# Side-chain swaps in a nanobody against glutamyl-tRNA amidotransferase

## The starting design

The starting design was a 119-residue nanobody (VHH) set against a helical surface of glutamyl-tRNA amidotransferase from the Bacteroidota/Chlorobiota group. The target sequence may represent a single domain of the enzyme.

Target: MLIETIRKDMQKAKMAKETVKANLLSTLYAEIFTQSKSGKEMTEDDEFKIIRKFIKNADDTIALGVSEEAVTKLNEEKKILEAYLPAQLSKEKIEEIITSLVAEGKTMKEIMPYFKENHNGLYDGRMVSEIVKAKTA

Starting nanobody: QVQLVESGGGLVQPGGSLRLSCAASGSFGKSLYAGWYRQAPGEQRESVASMNSLGNIDYADSVKGRFTISRDNAKNTVALQMNSLKPEDTAVYYCHAVYLDGDDLYEYWGQGTQVTVSS

Backbone model:
């Protein structure tokens, strides 16, 4: 579970006196801990959703128009958070998957749900749509 | 040990307002998480509003635009302003806080305050 990795990374950041990272990971650890007490078993996907929410909150704060110093700190925090998420599928890998699905006779209506069901959160939906259009034209 | 004590609950007409307050024996400024949960009869406890040490505030969809969480560091309280109350808001409301002590998390709950929205 990601919560234990985050706890260990929090400890390392505290020992290294990396204040931004230590504060960020302490807060993330507390959020995952709090949600794990809900009575339903927490999955790794649930942990990823929390991390994505933290990233979204940072983006929303930047969009409100904050100081340059605050933007720098928020981007540092986002970079730390993004390291816990699964790697995004490359364009090349997306093309490979779509090519295979088209060879099976799949259409846009079948390919878009395939990505949602099998690679949720790992791809740019606009990129997938554009590649499908290119390969089925 | 941190003690949390809620106040401000009561009976109110639909469309009315209440302000809940939570006092803590320890500083809310040192908490990683502070918030409000509620539990209606026969239901599971649910998050209503929260704030964390990064400054993020979060609300349940059912209360967005009607409820506001705030913190008063001088009084060491966390408050929940509840406007446009509906019968569906009837529940026991609990104050919740999470602290880090060393490398371990500790969570604390108040005893709860009853909110009843009825004509």
């Amino acid at each position: 579970m990601l919560i234990e990795t985050i706890r260990k990374d929090m400890q390392k950041a505290k020992m290294a006196k990396e204040t931004v990272k230590a504060n960020l990971l302490s807060t993330l650890y507390a959020e995952i801990f709090t949600q794990s007490k809900s009575g339903k078993e927490m999955t790794e996907d649930d942990e990823f959703k929390i991390i994505r929410k933290f990233i979204k909150n940072a983006d929303d704060t930047i969009a409100l128009g904050v100081s340059e110093e605050a933007v720098t700190k928020l981007n540092e925090e986002k970079k730390i958070l993004e390291a816990y998420l699964p790697a995004q599928l490359s364009k090349e890998k997306i093309e490979e998957i779509i090519t295979s699905l088209v060879a099976e006779g799949k259409t846009m209506k079948e390919i878009m749900p395939y990505f949602k069901e099998n690679h949720n959160g790992l791809y740019d939906g606009r990129m997938v749509s554009e590649i499908v259009k290119a390969k089925t034209a | 040990q941190v003690q949390l004590v809620e106040s401000g609950g009561g009976l109110v007409q639909p469309g009315g307002s209440l302000r809940l307050s939570c006092a803590a024996s320890g500083s809310f400024g040192k908490s990683l998480y502070a918030g409000w949960y509620r539990q209606a009869p026969g239901e599971q406890r649910e998050s209503v509003a929260s704030m964390n040490s990064l400054g993020n505030i979060d609300y349940a969809d059912s209360v967005k635009g009607r409820f506001t969480i705030s913190r008063d560091n001088a009084k060491n309280t966390v408050a929940l302003q509840m406007n446009s109350l509906k019968p569906e808001d009837t529940a026991v409301y609990y104050c919740h806080a999470v602290y880090l002590d060393g490398d371990d998390l500790y969570e604390y709950w108040g005893q709860g305050t009853q909110v009843t929205v009825s004509s």

Numbering ran sequentially along each chain, without an antibody scheme. All structures and binding outcomes were computed rather than measured.

In CDR1, Leu32 lay against target Ser26 and Ala30, and Tyr33 against target Thr34. CDR2 met target Thr27, Lys53, Phe54 and Asn57. In CDR3, Leu100 and Leu105 made nonpolar contacts, while Gly102, Asp103 and Asp104 engaged target Arg7, Gln11 and Lys14. Each step was compared with the running best, initially this design.

## Step 1: L32Q

L32Q compromised predicted affinity. Binder Gln32 kept the contact with target Ala30 and replaced leucine's packing on Ser26 with a hydrogen bond. That bond, along with new packing by binder Val98 and Leu100, apparently did not compensate for the lost leucine.

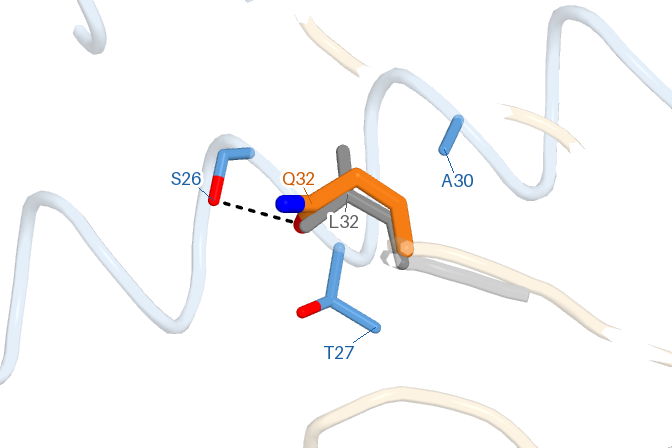
L32Q is shown beside target Ser26, Thr27 and Ala30, with the old side chain gray, the new one orange and target residues blue. These views use one predicted model apiece and draw its polar contacts as dashes; a bond that most other predictions lack is treated as absent in the text.

## Step 2: L105R

L105R appeared severely detrimental to predicted binding. Binder Leu105 had rested on target Tyr29, Ala30 and Phe33, whereas the arginine variant could not be placed reliably. A charged group probably suited this largely nonpolar patch poorly.

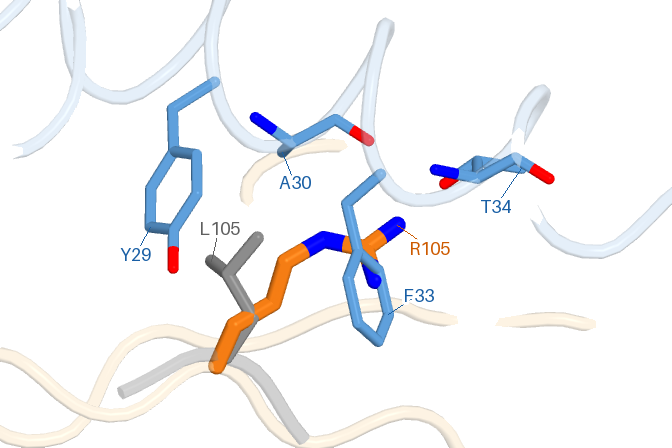
L105R is laid onto the earlier design's pose near target Tyr29, Ala30, Phe33 and Thr34.

## Step 3: L32G

Relative to the running best, L32G was predicted to strongly disfavor complex formation. No dependable binding geometry emerged. Glycine removed the side chain that had covered target Ser26 and Ala30, and may also have loosened CDR1.

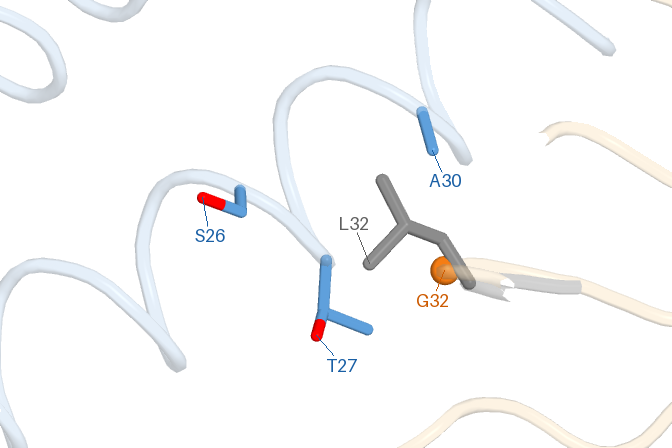
L32G is shown with target Ser26, Thr27 and Ala30.

## Step 4: S53A

The computed binding verdict for S53A was an improvement. Binder Ser53 had hydrogen-bonded to target Thr27, which alanine only grazed. Elsewhere, binder Tyr33 gained packing on target Glu31, and binder Val98 on target Phe33. The hydroxyl was evidently dispensable, and its removal may have let the loops settle more closely. S53A was carried forward.

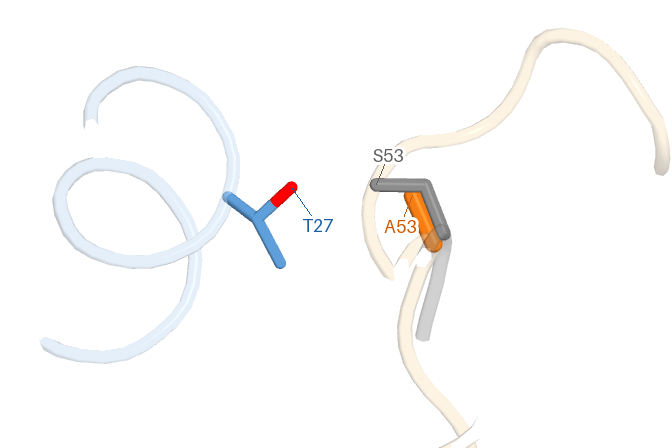
S53A is shown with target Thr27.

## Step 5: Y33R

Introducing Y33R improved predicted binding. Binder Tyr33 had leaned on target Glu31 and Thr34; arginine retained the Thr34 contact and formed a salt bridge with Glu31. Pairing that carboxylate with a positive charge plausibly outweighed the loss of binder Val98's contact with target Phe33. Y33R joined S53A in the running best.

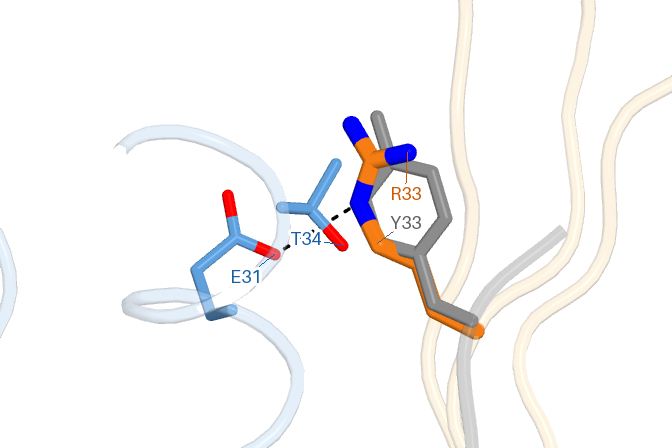
Y33R is shown with target Glu31 and Thr34.

## Step 6: L105Y

Predicted affinity fell sharply with L105Y. Binder Tyr105 kept leucine's partners, reached target Met10 and Ser26, and hydrogen-bonded to the Ser26 backbone. However, binder Leu100 lost target Met10, and binder Asp103 lost its hydrogen bond to target Gln11. The ring seemed to gain contacts by displacing its CDR3 neighbors.

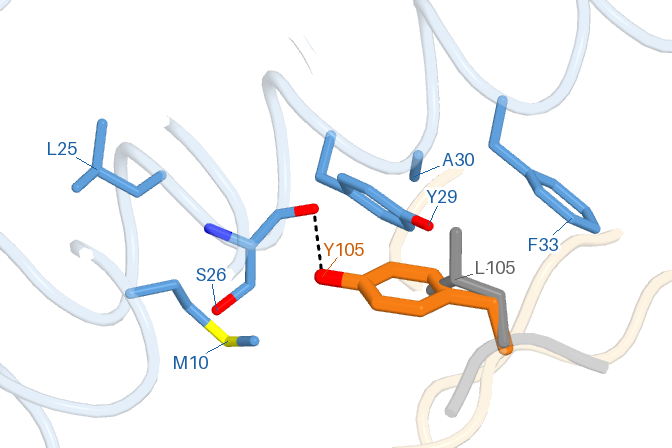
L105Y is shown with target Met10, Leu25, Ser26, Tyr29, Ala30 and Phe33.

## Step 7: D103E

D103E appeared inconsequential for modelled binding. Binder Glu103 preserved the packing and hydrogen bond with target Gln11, but lacked aspartate's salt bridge to Lys14 and backbone hydrogen bond to Arg7. Those interactions therefore seemed expendable here. The running best kept Asp103.

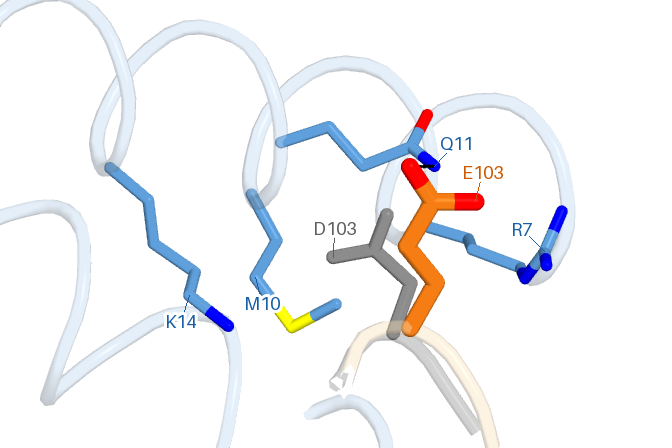
D103E is shown with target Arg7, Met10, Gln11 and Lys14.

## Step 8: N52Y/D58E/D103Q/L105H

N52Y/D58E/D103Q/L105H was predicted to be far less favorable to complex formation than the running best. The original residues had contacted target Thr27, Lys53, the region around Gln11 and the nonpolar patch, respectively. The variant gave no trustworthy pose. Replacing binder Leu105 was a plausible contributor, but no swap was isolated.

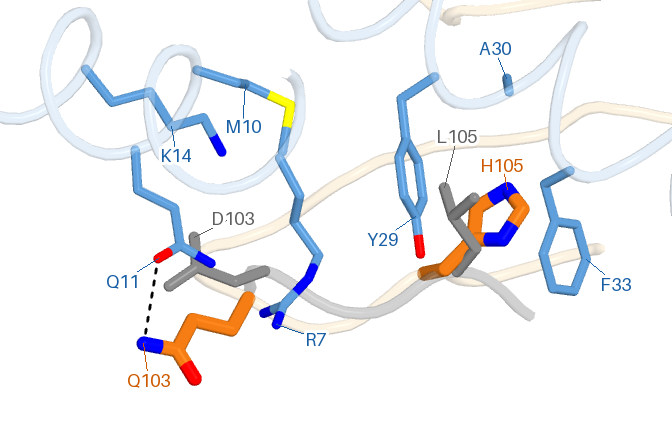
D103Q and L105H are shown with target Arg7, Met10, Gln11, Lys14, Tyr29, Ala30 and Phe33.

## Step 9: L32F/L54T/N56R/L105K

For L32F/L54T/N56R/L105K, the computed verdict was much worse binding. The complex could not be modelled with confidence. Besides binder Leu32 and Leu105, the set replaced Leu54, which had packed against target Leu24, Thr27 and Phe54, and Asn56, which had touched target Asn57. Packing may have suffered in every loop, although individual effects were inseparable.

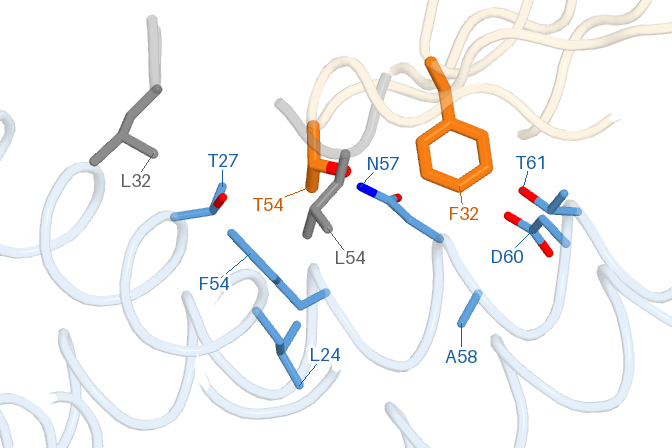
L54T and L32F are shown with target Leu24, Thr27, Phe54, Asn57, Ala58, Asp60 and Thr61.

## Step 10: K30R

Introducing K30R left predicted binding essentially unchanged. Neither lysine nor arginine at binder position 30 held a persistent target contact, consistent with a neutral exchange of positive side chains. The swap was not retained at this step.

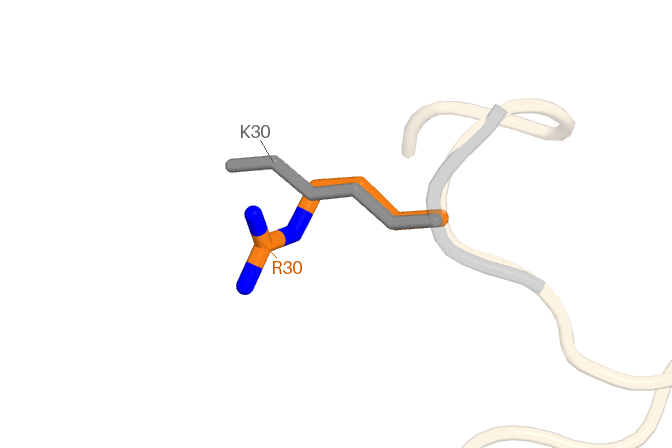
K30R is shown with no target residue close enough to be drawn.

## Step 11: L105F

Predicted affinity was compromised by L105F. Binder Phe105 kept target Tyr29 and Ala30 and reached Met10 and Ser26, but lost Phe33. As with tyrosine, binder Leu100 left target Met10 and binder Asp103 lost its hydrogen bond to target Gln11. The recurrence suggested that hydrophobicity alone was insufficient and that leucine's shape mattered.

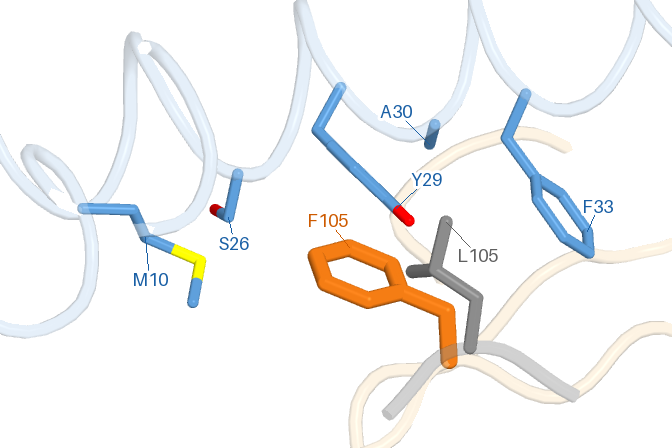
L105F is shown with target Met10, Ser26, Tyr29, Ala30 and Phe33.

## Step 12: L32N/D58E/G102H/D103L

L32N/D58E/G102H/D103L appeared highly detrimental to computed binding. Binder Asn32 touched target Ala30 and hydrogen-bonded to the Ser26 backbone, while binder Glu58 preserved the salt bridge to target Lys53. Binder His102 only brushed target Met10 and Lys14, losing glycine's backbone bond to Lys14. Binder Leu103 packed on target Gln11 and made a backbone hydrogen bond to Tyr29, but lacked aspartate's polar links. Erosion of this CDR3 network was a possible cause, though no single swap could be blamed.

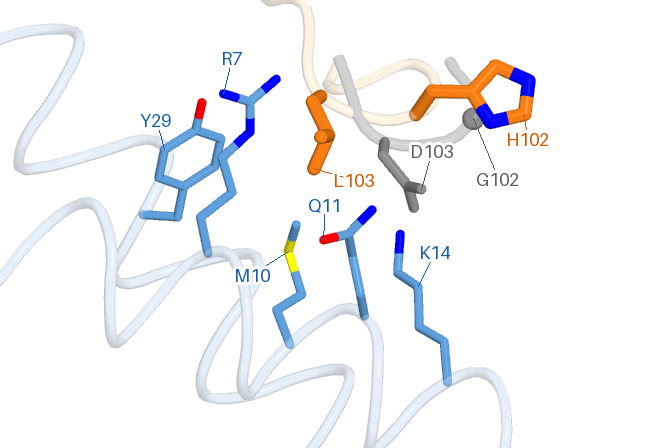
D103L and G102H are shown with target Arg7, Met10, Gln11, Lys14 and Tyr29.

## Step 13: L32D/L54I/D103T/L105M

Against the running best, L32D/L54I/D103T/L105M was expected to greatly disfavor complex formation. The swaps replaced packing leucines in all three loops and the aspartate facing target Gln11 and Lys14. With the variant's placement uncertain, its contacts could not explain the loss.

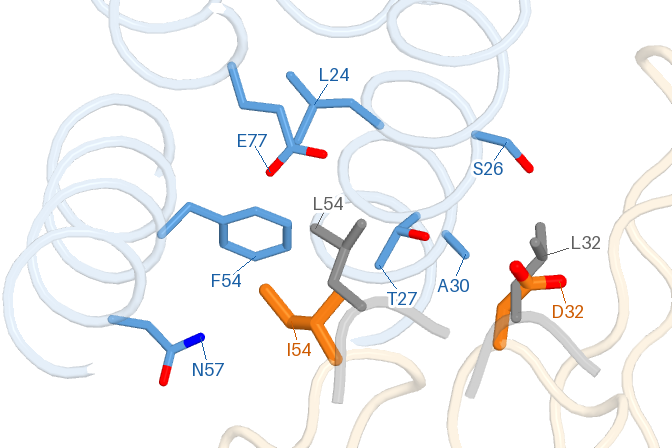
L54I and L32D are shown with target Leu24, Ser26, Thr27, Ala30, Phe54, Asn57 and Glu77.

## Step 14: L32E

The predicted binding verdict for L32E was steady. Binder Glu32 retained leucine's packing on target Ser26 and Ala30 and added hydrogen bonds to Ser26 and Thr27, including the Thr27 backbone. Preserved packing may explain why it fared better than glutamine, although that swap had been tested on the starting design. Leu32 stayed.

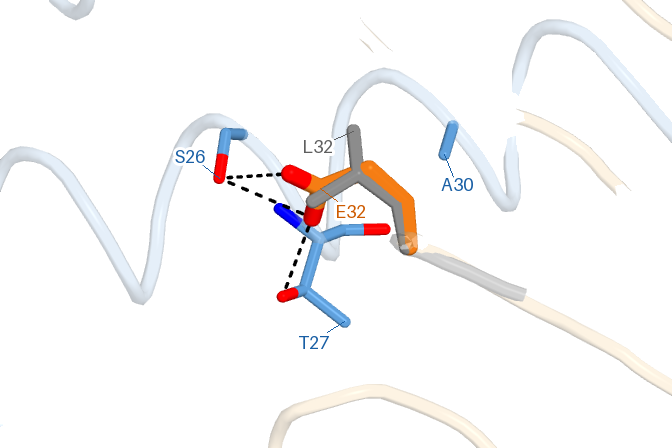
L32E is shown with target Ser26, Thr27 and Ala30.

## Step 15: D104K

With D104K introduced, no real change in binding was predicted. Binder Asp104 had formed a salt bridge with target Arg7, whereas lysine found no lasting partner. Binder Asp103 took over that bridge, giving up its own to target Lys14 and its backbone bond to Arg7. This substitution of roles probably cushioned the charge reversal. Asp104 was kept.

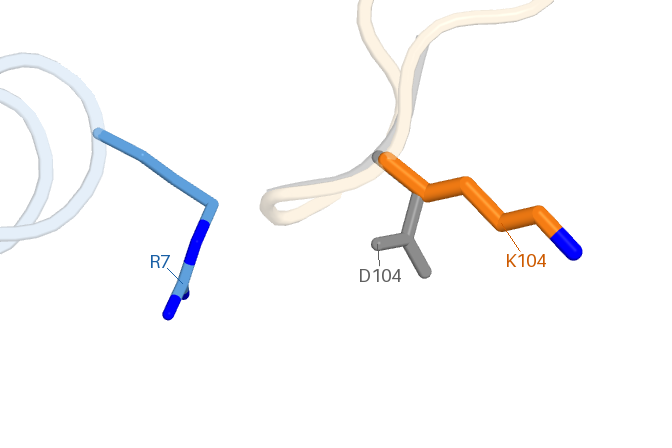
D104K is shown with target Arg7.

## Step 16: F28D/K30R/S31L/R33K

Predicted affinity improved with F28D/K30R/S31L/R33K. Binder positions 28 and 31 had no stable target contact before or after. Binder Arg30 now hydrogen-bonded to target Asn23 and Ser26, while binder Lys33 kept the Glu31 salt bridge and Thr34 contact and also packed on Glu31. Binder Asn52 gained a hydrogen bond to target Glu31, and binder Val98 regained target Phe33.

Because K30R alone had been neutral, its new bonds probably depended on the accompanying CDR1 changes. The gain could be credited only to the set, which was carried forward.

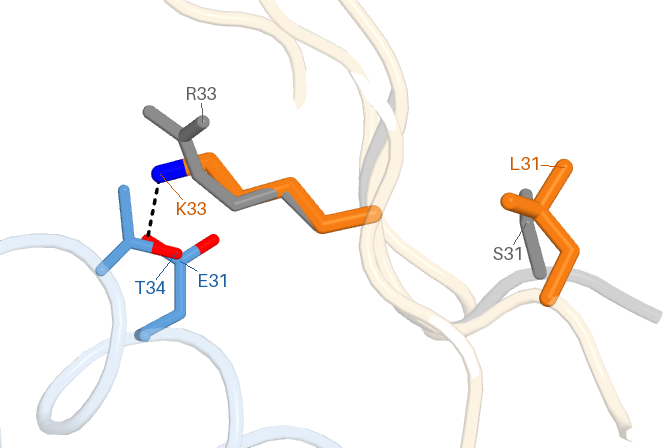
R33K and S31L are shown with target Glu31 and Thr34.

## Step 17: D58W

D58W appeared to make little difference to predicted binding. Binder Asp58 had paired with target Lys53, and tryptophan made no consistent target contact. The salt bridge thus seemed to contribute little, perhaps because it was exposed to solvent. Asp58 remained.

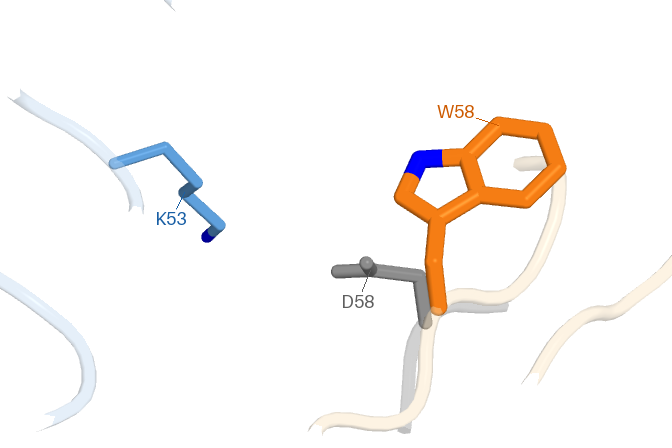
D58W is shown with target Lys53.

## The final design

The overall best came from step 16 and differed from the start by F28D/K30R/S31L/Y33K/S53A. Its interface was modelled with confidence, and its predicted binding was far better than the starting design's.

Final nanobody: QVQLVESGGGLVQPGGSLRLSCAASGSDGRLLKAGWYRQAPGEQRESVASMNALGNIDYADSVKGRFTISRDNAKNTVALQMNSLKPEDTAVYYCHAVYLDGDDLYEYWGQGTQVTVSS

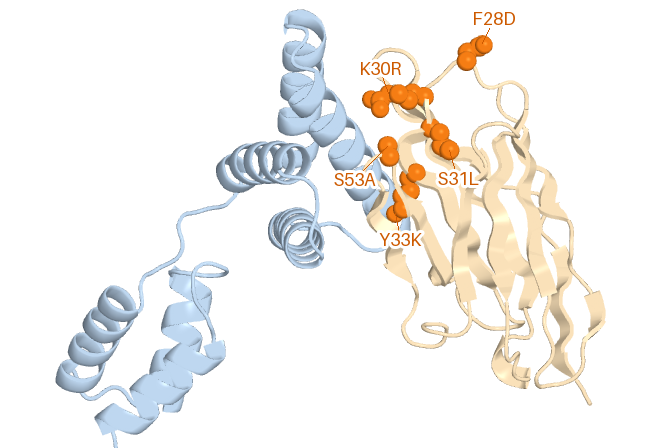
The whole final complex is shown with the target pale blue, the binder pale orange and side chains that differ from the start as orange spheres.

## What the target wanted from a binder

The predictions favored leucine at binder position 105, against target Tyr29, Ala30 and Phe33, with Leu100 alongside on Met10. Position 32 needed a side chain that packed on both target Ser26 and Ala30, as leucine and glutamate did. A positive residue at position 33 suited target Glu31, and alanine was preferred to serine at position 53. Arg30 reached target Asn23 and Ser26 only within the remodelled CDR1.

Binder Leu54 on target Leu24, Thr27 and Phe54, and Gly102 beside target Lys14, were never changed alone, so their importance remained uncertain. The salt bridges from binder positions 58, 103 and 104 were individually dispensable, although the hydrogen bond from position 103 to target Gln11 may have mattered.

The predictions argued against aromatic rings or arginine at position 105, glycine or glutamine at position 32, and replacing several contact residues across different loops at once.